Editing a nanobody against a DUF503 domain-containing protein

The target is a DUF503 domain-containing protein from unclassified Candidatus Aminicenantes.

Target sequence: MVIGLLLLDLHLPYARSLKDKRRELNRIRDRVRKKFNAAYAELDFQETWQRSRIGIVTLNNQRSMVEAQLQAVLRDVEQSFNGETVVADLLYY

Starting nanobody, numbered sequentially rather than by an antibody scheme: EVQLVESGGGLVQPGGSLRLSCAASGRISSSSFLAWFRQAPGQEREFVAGIDVGSGITLYADSVRGRFTNSRDNSKNTLYLQMNSLRAEDTAVYYCAALLDTIGYTLREVSDYDYWGQGTLVTVSS

The predicted pose of the binder on its target:
């Protein structure tokens, strides 16, 4: 069994309110839930308009499936998110 | 067993560029993480950049993000560090490191890594 955790720092330079940020994060959350076998959570900077840290976690009995899922999530976020995506950390268990 | 050999270090002016190479021999697998660390005189080795072999996902220290690019040539088993917009504080010996299996490690600590190269010196000075 392998668990993969991908931590992303998101920068939202165009956000003018927490409501703007929530709208963008909800789009990411909904895409992740719909397209991938992964869980999503906002982990930090909840009260900051232009920054967020999110966590994506997935598990599988095959490490290659965990690697592929995290790569796919990262690629999708980078392509769909209106802002800057930074990989803050990558952990396997 | 893995051997790591760095090359490409040298003297460069501020704002300049260098490309470091790390030739790896031995068993590197999809479970491995390949990284660059650096050590300035009187300082601890610090994480610079790394790549998760299986996923291709890269990590960077905040101080180098946007200026350095870590990449890997899978066919040659070679890790590269393209360093642009070099600054005096980038002066250090740069080390290539390999962690054969990433499970249970945070990837940023010197103690996480199984194998190390001998280092290549980068000097940024006018």
């Amino acid at each position: 069994m392998v668990i993969g955790l991908l931590l992303l720092d998101l920068h939202l330079p165009y956000a003018r309110s927490l409501k703007d940020k929530r709208r963008e994060l909800n789009r990411i959350r909904d895409r992740v839930r719909k397209k991938f076998n992964a869980a999503y959570a906002e982990l930090d900077f909840q009260e900051t308009w232009q920054r967020s840290r999110i966590g994506i976690v997935t598990l599988n009995n095959q490490r290659s499936m965990v690697e592929a899922q995290l790569q796919a999530v990262l690629r999708d976020v980078e392509q769909s998110f209106n802002g800057e995506t930074v990989v803050a950390d990558l952990l396997y268990y | 067993e893995v051997q790591l050999v760095e090359s490409g270090g040298g003297l460069v002016q501020p704002g300049g560029s260098l490309r470091l190479s790390c030739a790896a021999s031995g068993r590197i697998s999809s479970s491995s993480f390949l990284a660059w660390f650096r050590q300035a005189p009187g300082q601890e080795r610090e994480f610079v950049a790394g790549i998760d072999v299986g996923s291709g996902i890269t990590l960077y220290a905040d101080s180098v993000r946007g200026r350095f690019t870590n990449s890997r040539d899978n066919s040659k088993n070679t890790l590269y560090l393209q360093m642009n917009s070099l600054r005096a504080e980038d002066t250090a010996v740069y080390y290539c490191a390999a962690l054969l299996d990433t499970i249970g490690y945070t990837l940023r600590e010197v103690s996480d890594y199984d194998y190390w190269g001998q280092g290549t010196l980068v000097t940024v000075s006018s």

All structures and outcomes here come from computation, not from laboratory measurement.

1. The binder's Ser111, in CDR3, has no steady contact with the target. Is Ser111Asn positive, negative or null for affinity? Positive, by prediction, and this design becomes the parent sequence. Asn111 makes no steady contact either, but the binder's Leu107 now rests against target Leu90, so the benefit may come indirectly through loop shape.

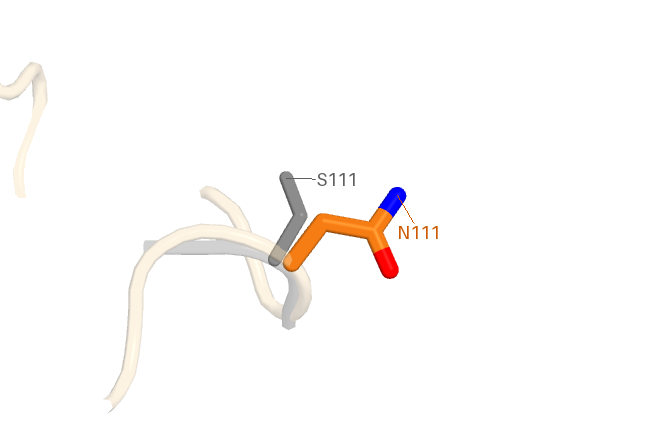
Ser111Asn, with no target residue near enough to draw; close-ups show old side chains in gray, new ones in orange and target residues in blue. Dashes in these pictures mark polar contacts in a single prediction; some don't hold up in repeat predictions, and the text doesn't count them.

2. In CDR2, Asp52 packs against target Leu90 and Tyr92, hydrogen-bonds to the latter and lies near the like-charged Glu67. Gly54 grazes that glutamate, while Ser30 in CDR1 grazes both it and target Arg63. True or false: Ser30Gly/Asp52Leu/Gly54Ser would outperform the parent sequence? False, it is predicted to bind far worse. No reliable pose emerges. Leucine cannot supply the aspartate's hydrogen bond, a plausible cause, though the edits are not separated.

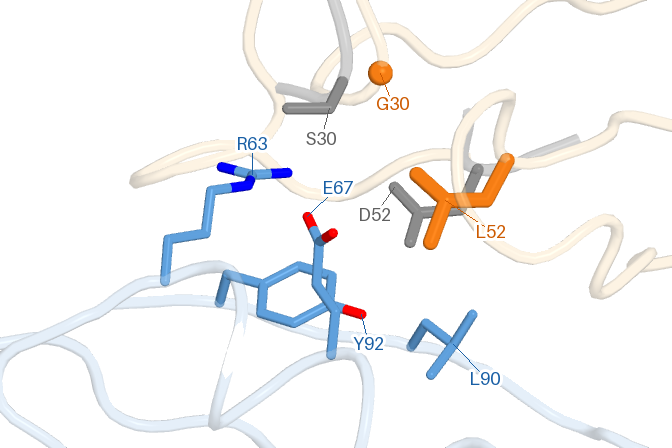
Asp52Leu and Ser30Gly, with target Arg63, Glu67, Leu90 and Tyr92.

3. Ser30 only brushes Arg63 and Glu67 on the target's helix. Is there any binding benefit from Ser30Arg alone? Neither benefit nor harm is predicted, and the parent sequence stays. Arg30 forms a salt bridge with target Glu67, and Ile57 gains contact with target Gln71. The cost of desolvating and ordering a long charged side chain may cancel the gain.

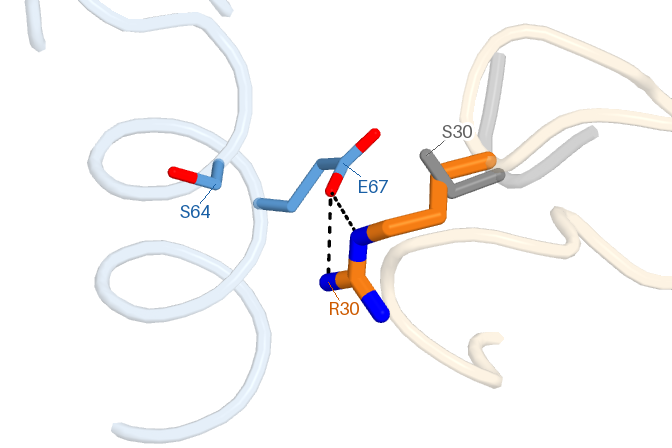
Ser30Arg, with target Ser64 and Glu67.

4. Ser55, in CDR2, lies against target Glu67 and makes a backbone hydrogen bond with target Gln71. Will the target be bound less tightly after Ser55Asp? Yes, far less tightly, according to the prediction. The binder finds no dependable placement, probably because a carboxylate here is repelled by the target's glutamate.

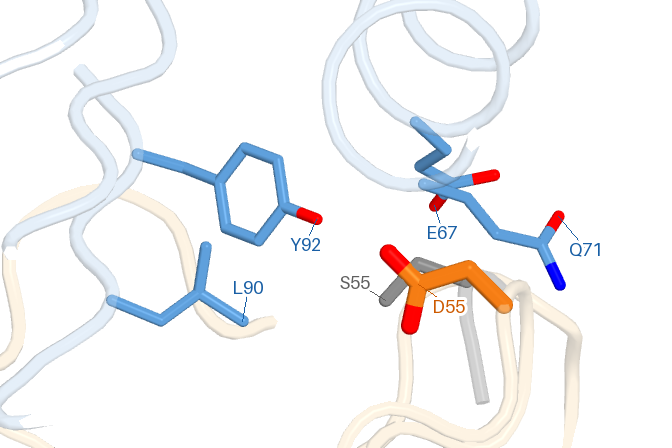
Ser55Asp laid onto the parent's pose, with target Glu67, Gln71, Leu90 and Tyr92.

5. Next to the lightly engaged Ser30, Ser31 packs against target Arg63 and makes a backbone hydrogen bond with it. Could you say whether Ser30Asp/Ser31Thr is favourable for binding? It is computed to be neutral and is not kept. Thr31 preserves both contacts, while Asp30 sits near the negative target Glu67 without evident cost, suggesting that position 30 is less confined than 55.

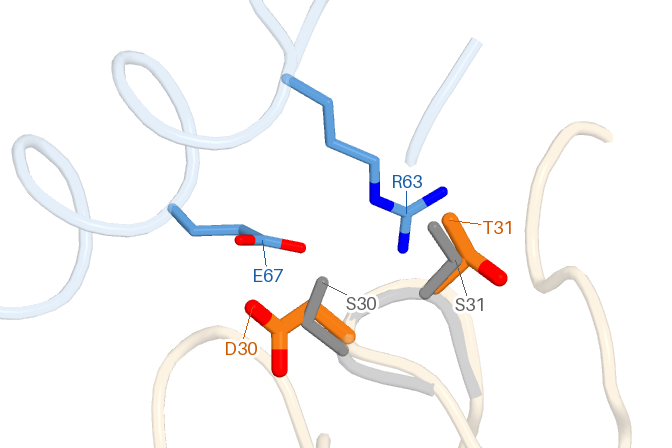
Ser30Asp and Ser31Thr, with target Arg63 and Glu67.

6. Ile57, in CDR2, nestles among target Leu70 and Leu74 on the helix and Val87 and Leu90 on the strand. Is Ile57Thr tolerated without loss of affinity? No, a large loss is predicted. Thr57 hydrogen-bonds to target Gln71 but leaves both helix leucines. Ser55 shifts its backbone hydrogen bond to target Glu67, and Asp52 loses target Tyr92. A smaller, polar side chain apparently cannot fill this hydrophobic patch or hold the loop in place.

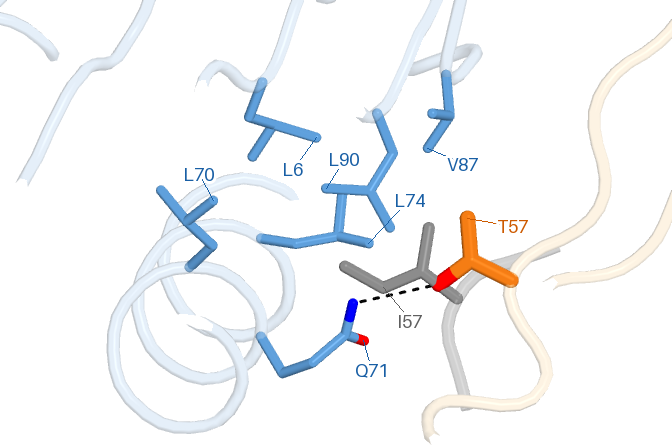
Ile57Thr, with target Leu6, Leu70, Gln71, Leu74, Val87 and Leu90.

7. Thr106, in CDR3, makes only glancing contact with target Leu91. How would you rate Thr106Arg for affinity? Null, in the prediction, so the parent sequence stands. Arg106 finds no lasting partner and presumably faces solvent.

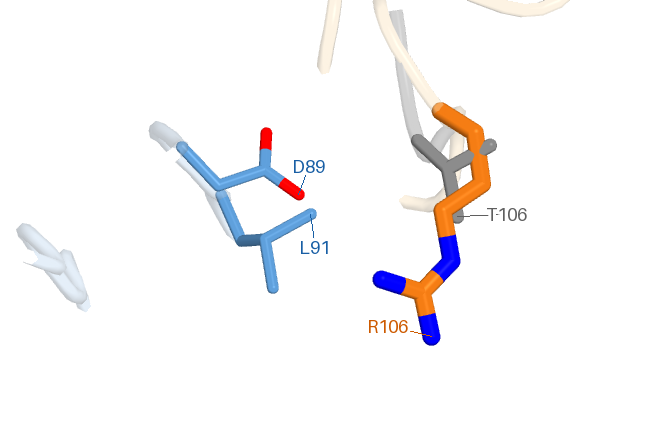
Thr106Arg, with target Asp89 and Leu91.

8. Ile103, in CDR3, packs against target Val2, Tyr92 and Tyr93. Would Ile103Leu outperform the parent sequence? No, the two are predicted to tie, and isoleucine stays. Leu103 loses the valine but keeps both tyrosines, which suggests that covering the rings matters more than the exact branching.

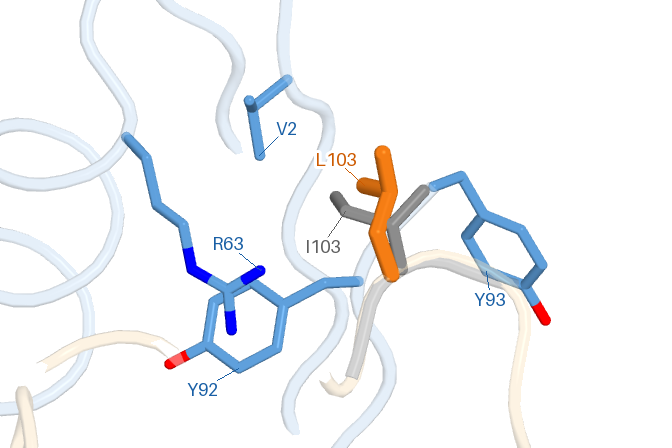
Ile103Leu, with target Val2, Arg63, Tyr92 and Tyr93.

9. Three binder residues line the target's strand: Leu59 in CDR2 rests on its Val87 and Asp89, while in CDR3 Gly104 pairs backbone to backbone with its Tyr92 and Arg108 hydrogen-bonds to its Ala88 backbone. Does Leu59Phe/Gly104Ser/Arg108Gly bring any benefit? None; it is modelled as a severe liability. No convincing complex forms. Crowding by the ring and loss of the arginine's bond are both possible causes.

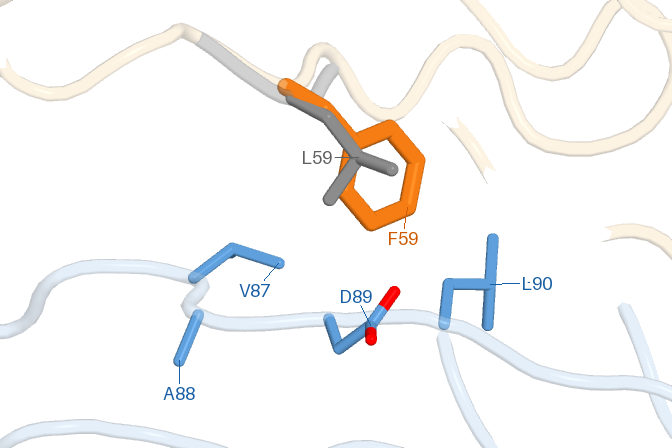
Leu59Phe laid onto the parent's pose, with target Val87, Ala88, Asp89 and Leu90.

10. Leu59Tyr changes only the leucine lying on target Val87 and Asp89. Will binding be weaker? Yes, it is expected to be much weaker. Again there is no trustworthy pose. Both designs with a ring at 59 fare badly, suggesting too little room against the strand for a rigid aromatic group.

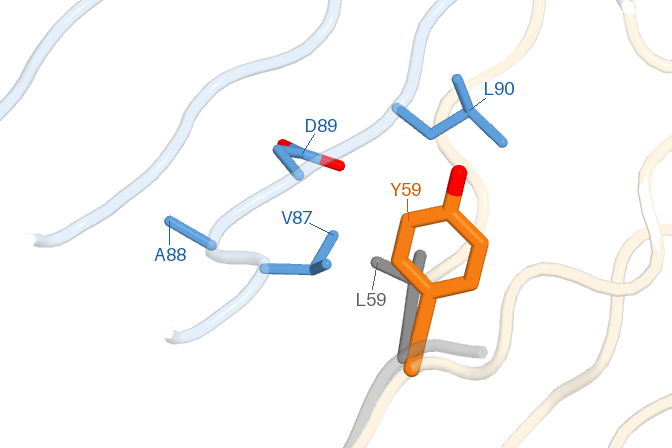
Leu59Tyr laid onto the parent's pose, with target Val87, Ala88, Asp89 and Leu90.

11. Asp52 hydrogen-bonds to target Tyr92 and touches Leu90, while Ile103 covers target Val2, Tyr92 and Tyr93. Is Asp52Glu/Ile103Leu a favourable change? No, it is predicted to be strongly unfavourable. Leu103 behaves as in design 8, where it was neutral, which implicates Glu52. The glutamate keeps the old contacts and adds a salt bridge with target Arg63, but also presses against target Glu67. Its extra length may force two negative charges together.

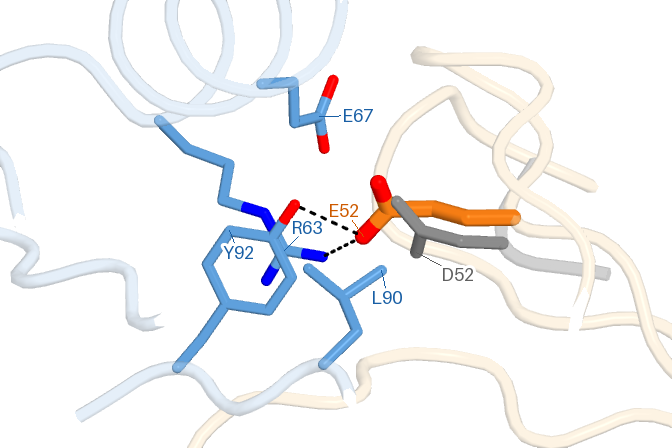
Asp52Glu, with target Arg63, Glu67, Leu90 and Tyr92.

12. Gly104 bonds to the backbone of target Tyr92, and Arg108 to that of target Ala88. Does affinity survive Gly104Ala/Arg108His? No, the computed loss is large. Ala104 retains its bond, but His108 merely skims target Asp89, and Ser31 loses its backbone bond with target Arg63. Histidine's shorter reach is the likelier cause, although neither edit is tested alone.

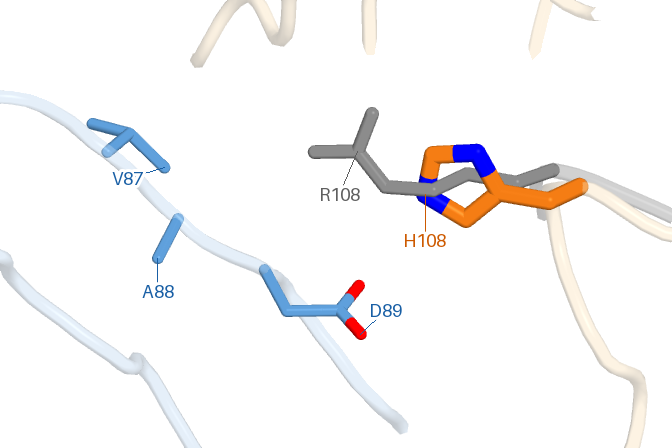
Arg108His, with target Val87, Ala88 and Asp89.

13. Ser30 grazes target Arg63 and Glu67, and Tyr105 in CDR3 grazes target Leu91. Is Ser30His/Tyr105Arg positive, negative or null? Positive, as modelled, making this the new parent sequence. His30 packs against target Arg63 and hydrogen-bonds to Glu67, which no longer lies close to the binder's Asp52. Arg105 remains peripheral. A better fit to the helix could explain the gain, but the credit belongs to the pair.

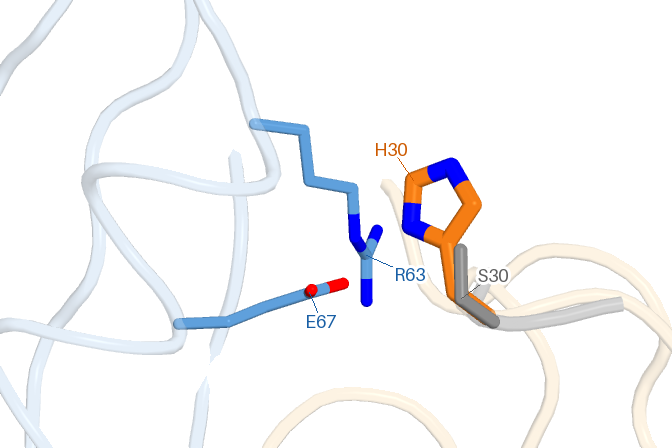
Ser30His, with target Arg63 and Glu67.

14. In CDR3, Arg105 just reaches target Leu91, while Thr106 and Asp112 have no steady contacts. True or false: Arg105Lys/Thr106Arg/Asp112Ser would outperform the parent sequence? True, it is predicted to bind better, and all three edits carry forward. Lys105 and Arg106 only brush target Leu91, and Ser112 has no steady partner, so contacts do not explain the result. The loop's more positive charge might help.

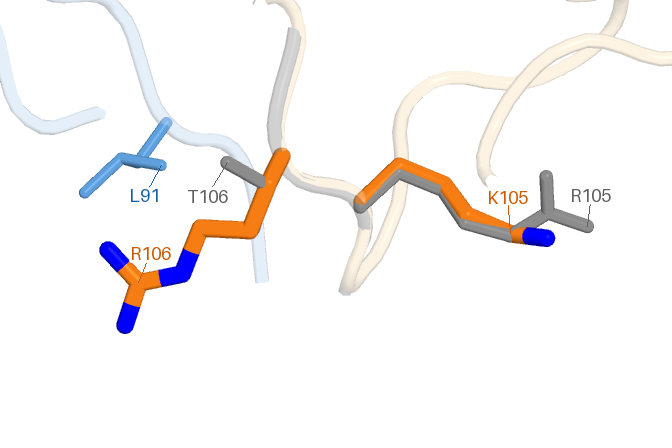
Arg105Lys and Thr106Arg, with target Leu91.

15. His30 packs against target Arg63 and Glu67 and hydrogen-bonds to the latter; Ser55 touches target Glu67 and Gln71. Is anything gained from His30Lys/Ser55Thr? No, the pair is a predicted liability. Lys30 hardly reaches the helix. Thr55 keeps the serine's contacts, but Asp52 stops packing on target Tyr92, and Ile57 loses target Leu6 and Leu70. The missing histidine, a CDR2 nudged by threonine's methyl group, or both may be responsible.

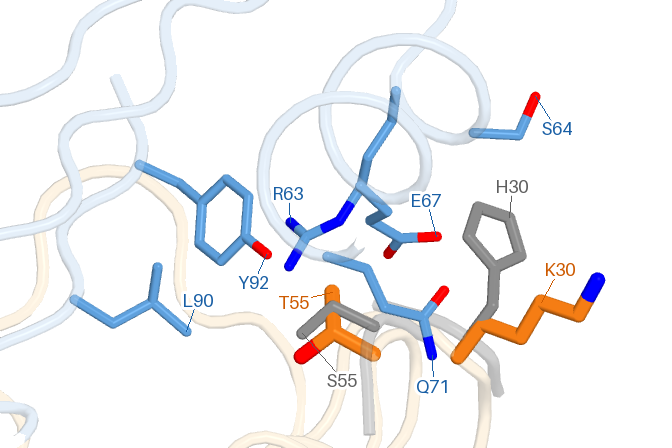
His30Lys and Ser55Thr, with target Arg63, Ser64, Glu67, Gln71, Leu90 and Tyr92.

16. In the parent sequence, Asp52 has a salt bridge with target Arg63 and a hydrogen bond to Tyr92, Ser55 lies on the helix, and Ile57 fills the hydrophobic patch. Will Asp52Glu/Ser55Met/Ile57Pro loosen binding? Yes, greatly, by prediction. No credible pose remains. Glu52 is already suspect, methionine adds bulk, and proline restricts the backbone, so any of them could disrupt CDR2.

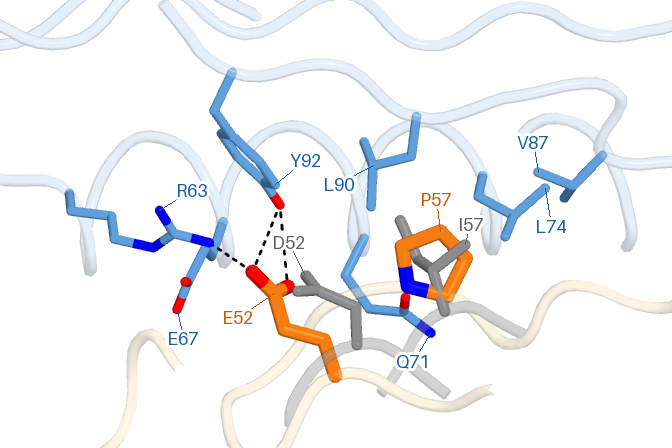
Asp52Glu and Ile57Pro, with target Arg63, Glu67, Gln71, Leu74, Val87, Leu90 and Tyr92.

17. Ser31 and Gly104 make backbone hydrogen bonds with target Arg63 and Tyr92, respectively, and Thr58 in CDR2 skims target Val87. Would you call Ser31Arg/Thr58Phe/Gly104Leu favourable? It is predicted to be neither favourable nor harmful, and is not kept. Both bonds survive, despite Arg31 approaching the positive target Arg63, and Phe58 stays marginal. Leu104 gains target Tyr93, while Ile57 loses target Leu6 and Ile103 loses target Val2. Backbone bonds probably leave these side chains some freedom.

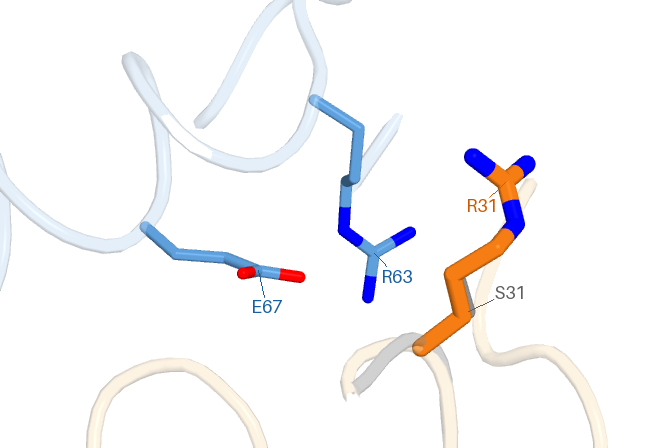
Ser31Arg, with target Arg63 and Glu67.

18. His30 engages target Arg63 and Glu67, while Lys105 grazes target Leu91. Is restoring the starting residues with His30Ser/Lys105Tyr tolerated? No, predicted affinity falls. Ser30 gives up the packing and hydrogen bond, Asp52 is again near target Glu67, and Tyr105 makes only faint contact. This fits a role for histidine, though the lost positive charge at 105 may also matter.

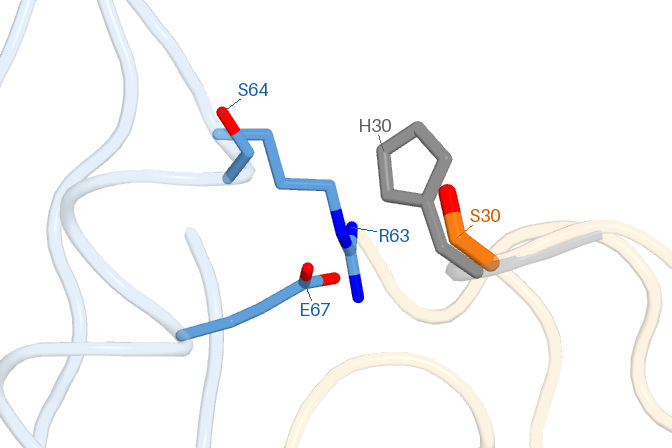
His30Ser, with target Arg63, Ser64 and Glu67.

The best overall is design 14, which carries Ser30His/Tyr105Lys/Thr106Arg/Ser111Asn/Asp112Ser. It has a confidently modelled interface and is predicted to bind far better than the starting nanobody.

Final sequence: EVQLVESGGGLVQPGGSLRLSCAASGRISHSSFLAWFRQAPGQEREFVAGIDVGSGITLYADSVRGRFTNSRDNSKNTLYLQMNSLRAEDTAVYYCAALLDTIGKRLREVNSYDYWGQGTLVTVSS

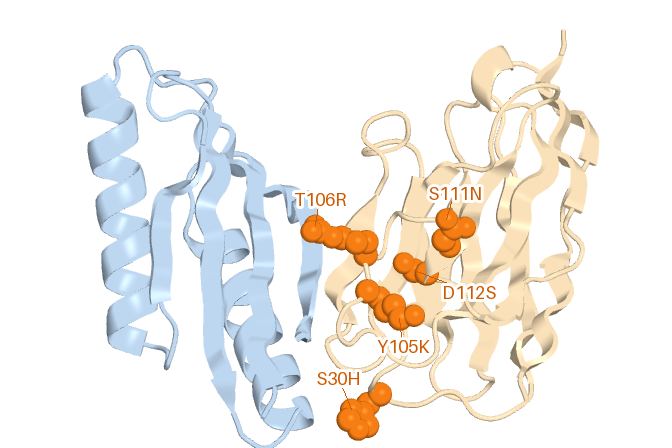
The final complex, with the target pale blue, the binder pale orange and side chains that differ from the start as orange spheres.

For this target, the predictions favor a closely fitted CDR2: a short acid at 52 between target Arg63 and Tyr92, a small neutral serine at 55 beside target Glu67, isoleucine at 57 in the hydrophobic patch, and leucine at 59 on the strand. They disfavor aspartate at 55, threonine at 57, tyrosine at 59 and probably glutamate at 52.

In CDR3, they favor an aliphatic residue at 103 against the target's tyrosines, backbone pairing at 104, and probably arginine's long reach at 108. The binder's Asp101 and Thr102 bond to target Arg63, and its framework Arg65 rests on target Val86, but none of these is varied. At the margins, the best predictions have histidine at 30, asparagine at 111 and a more positive CDR3, although only the asparagine's benefit is isolated.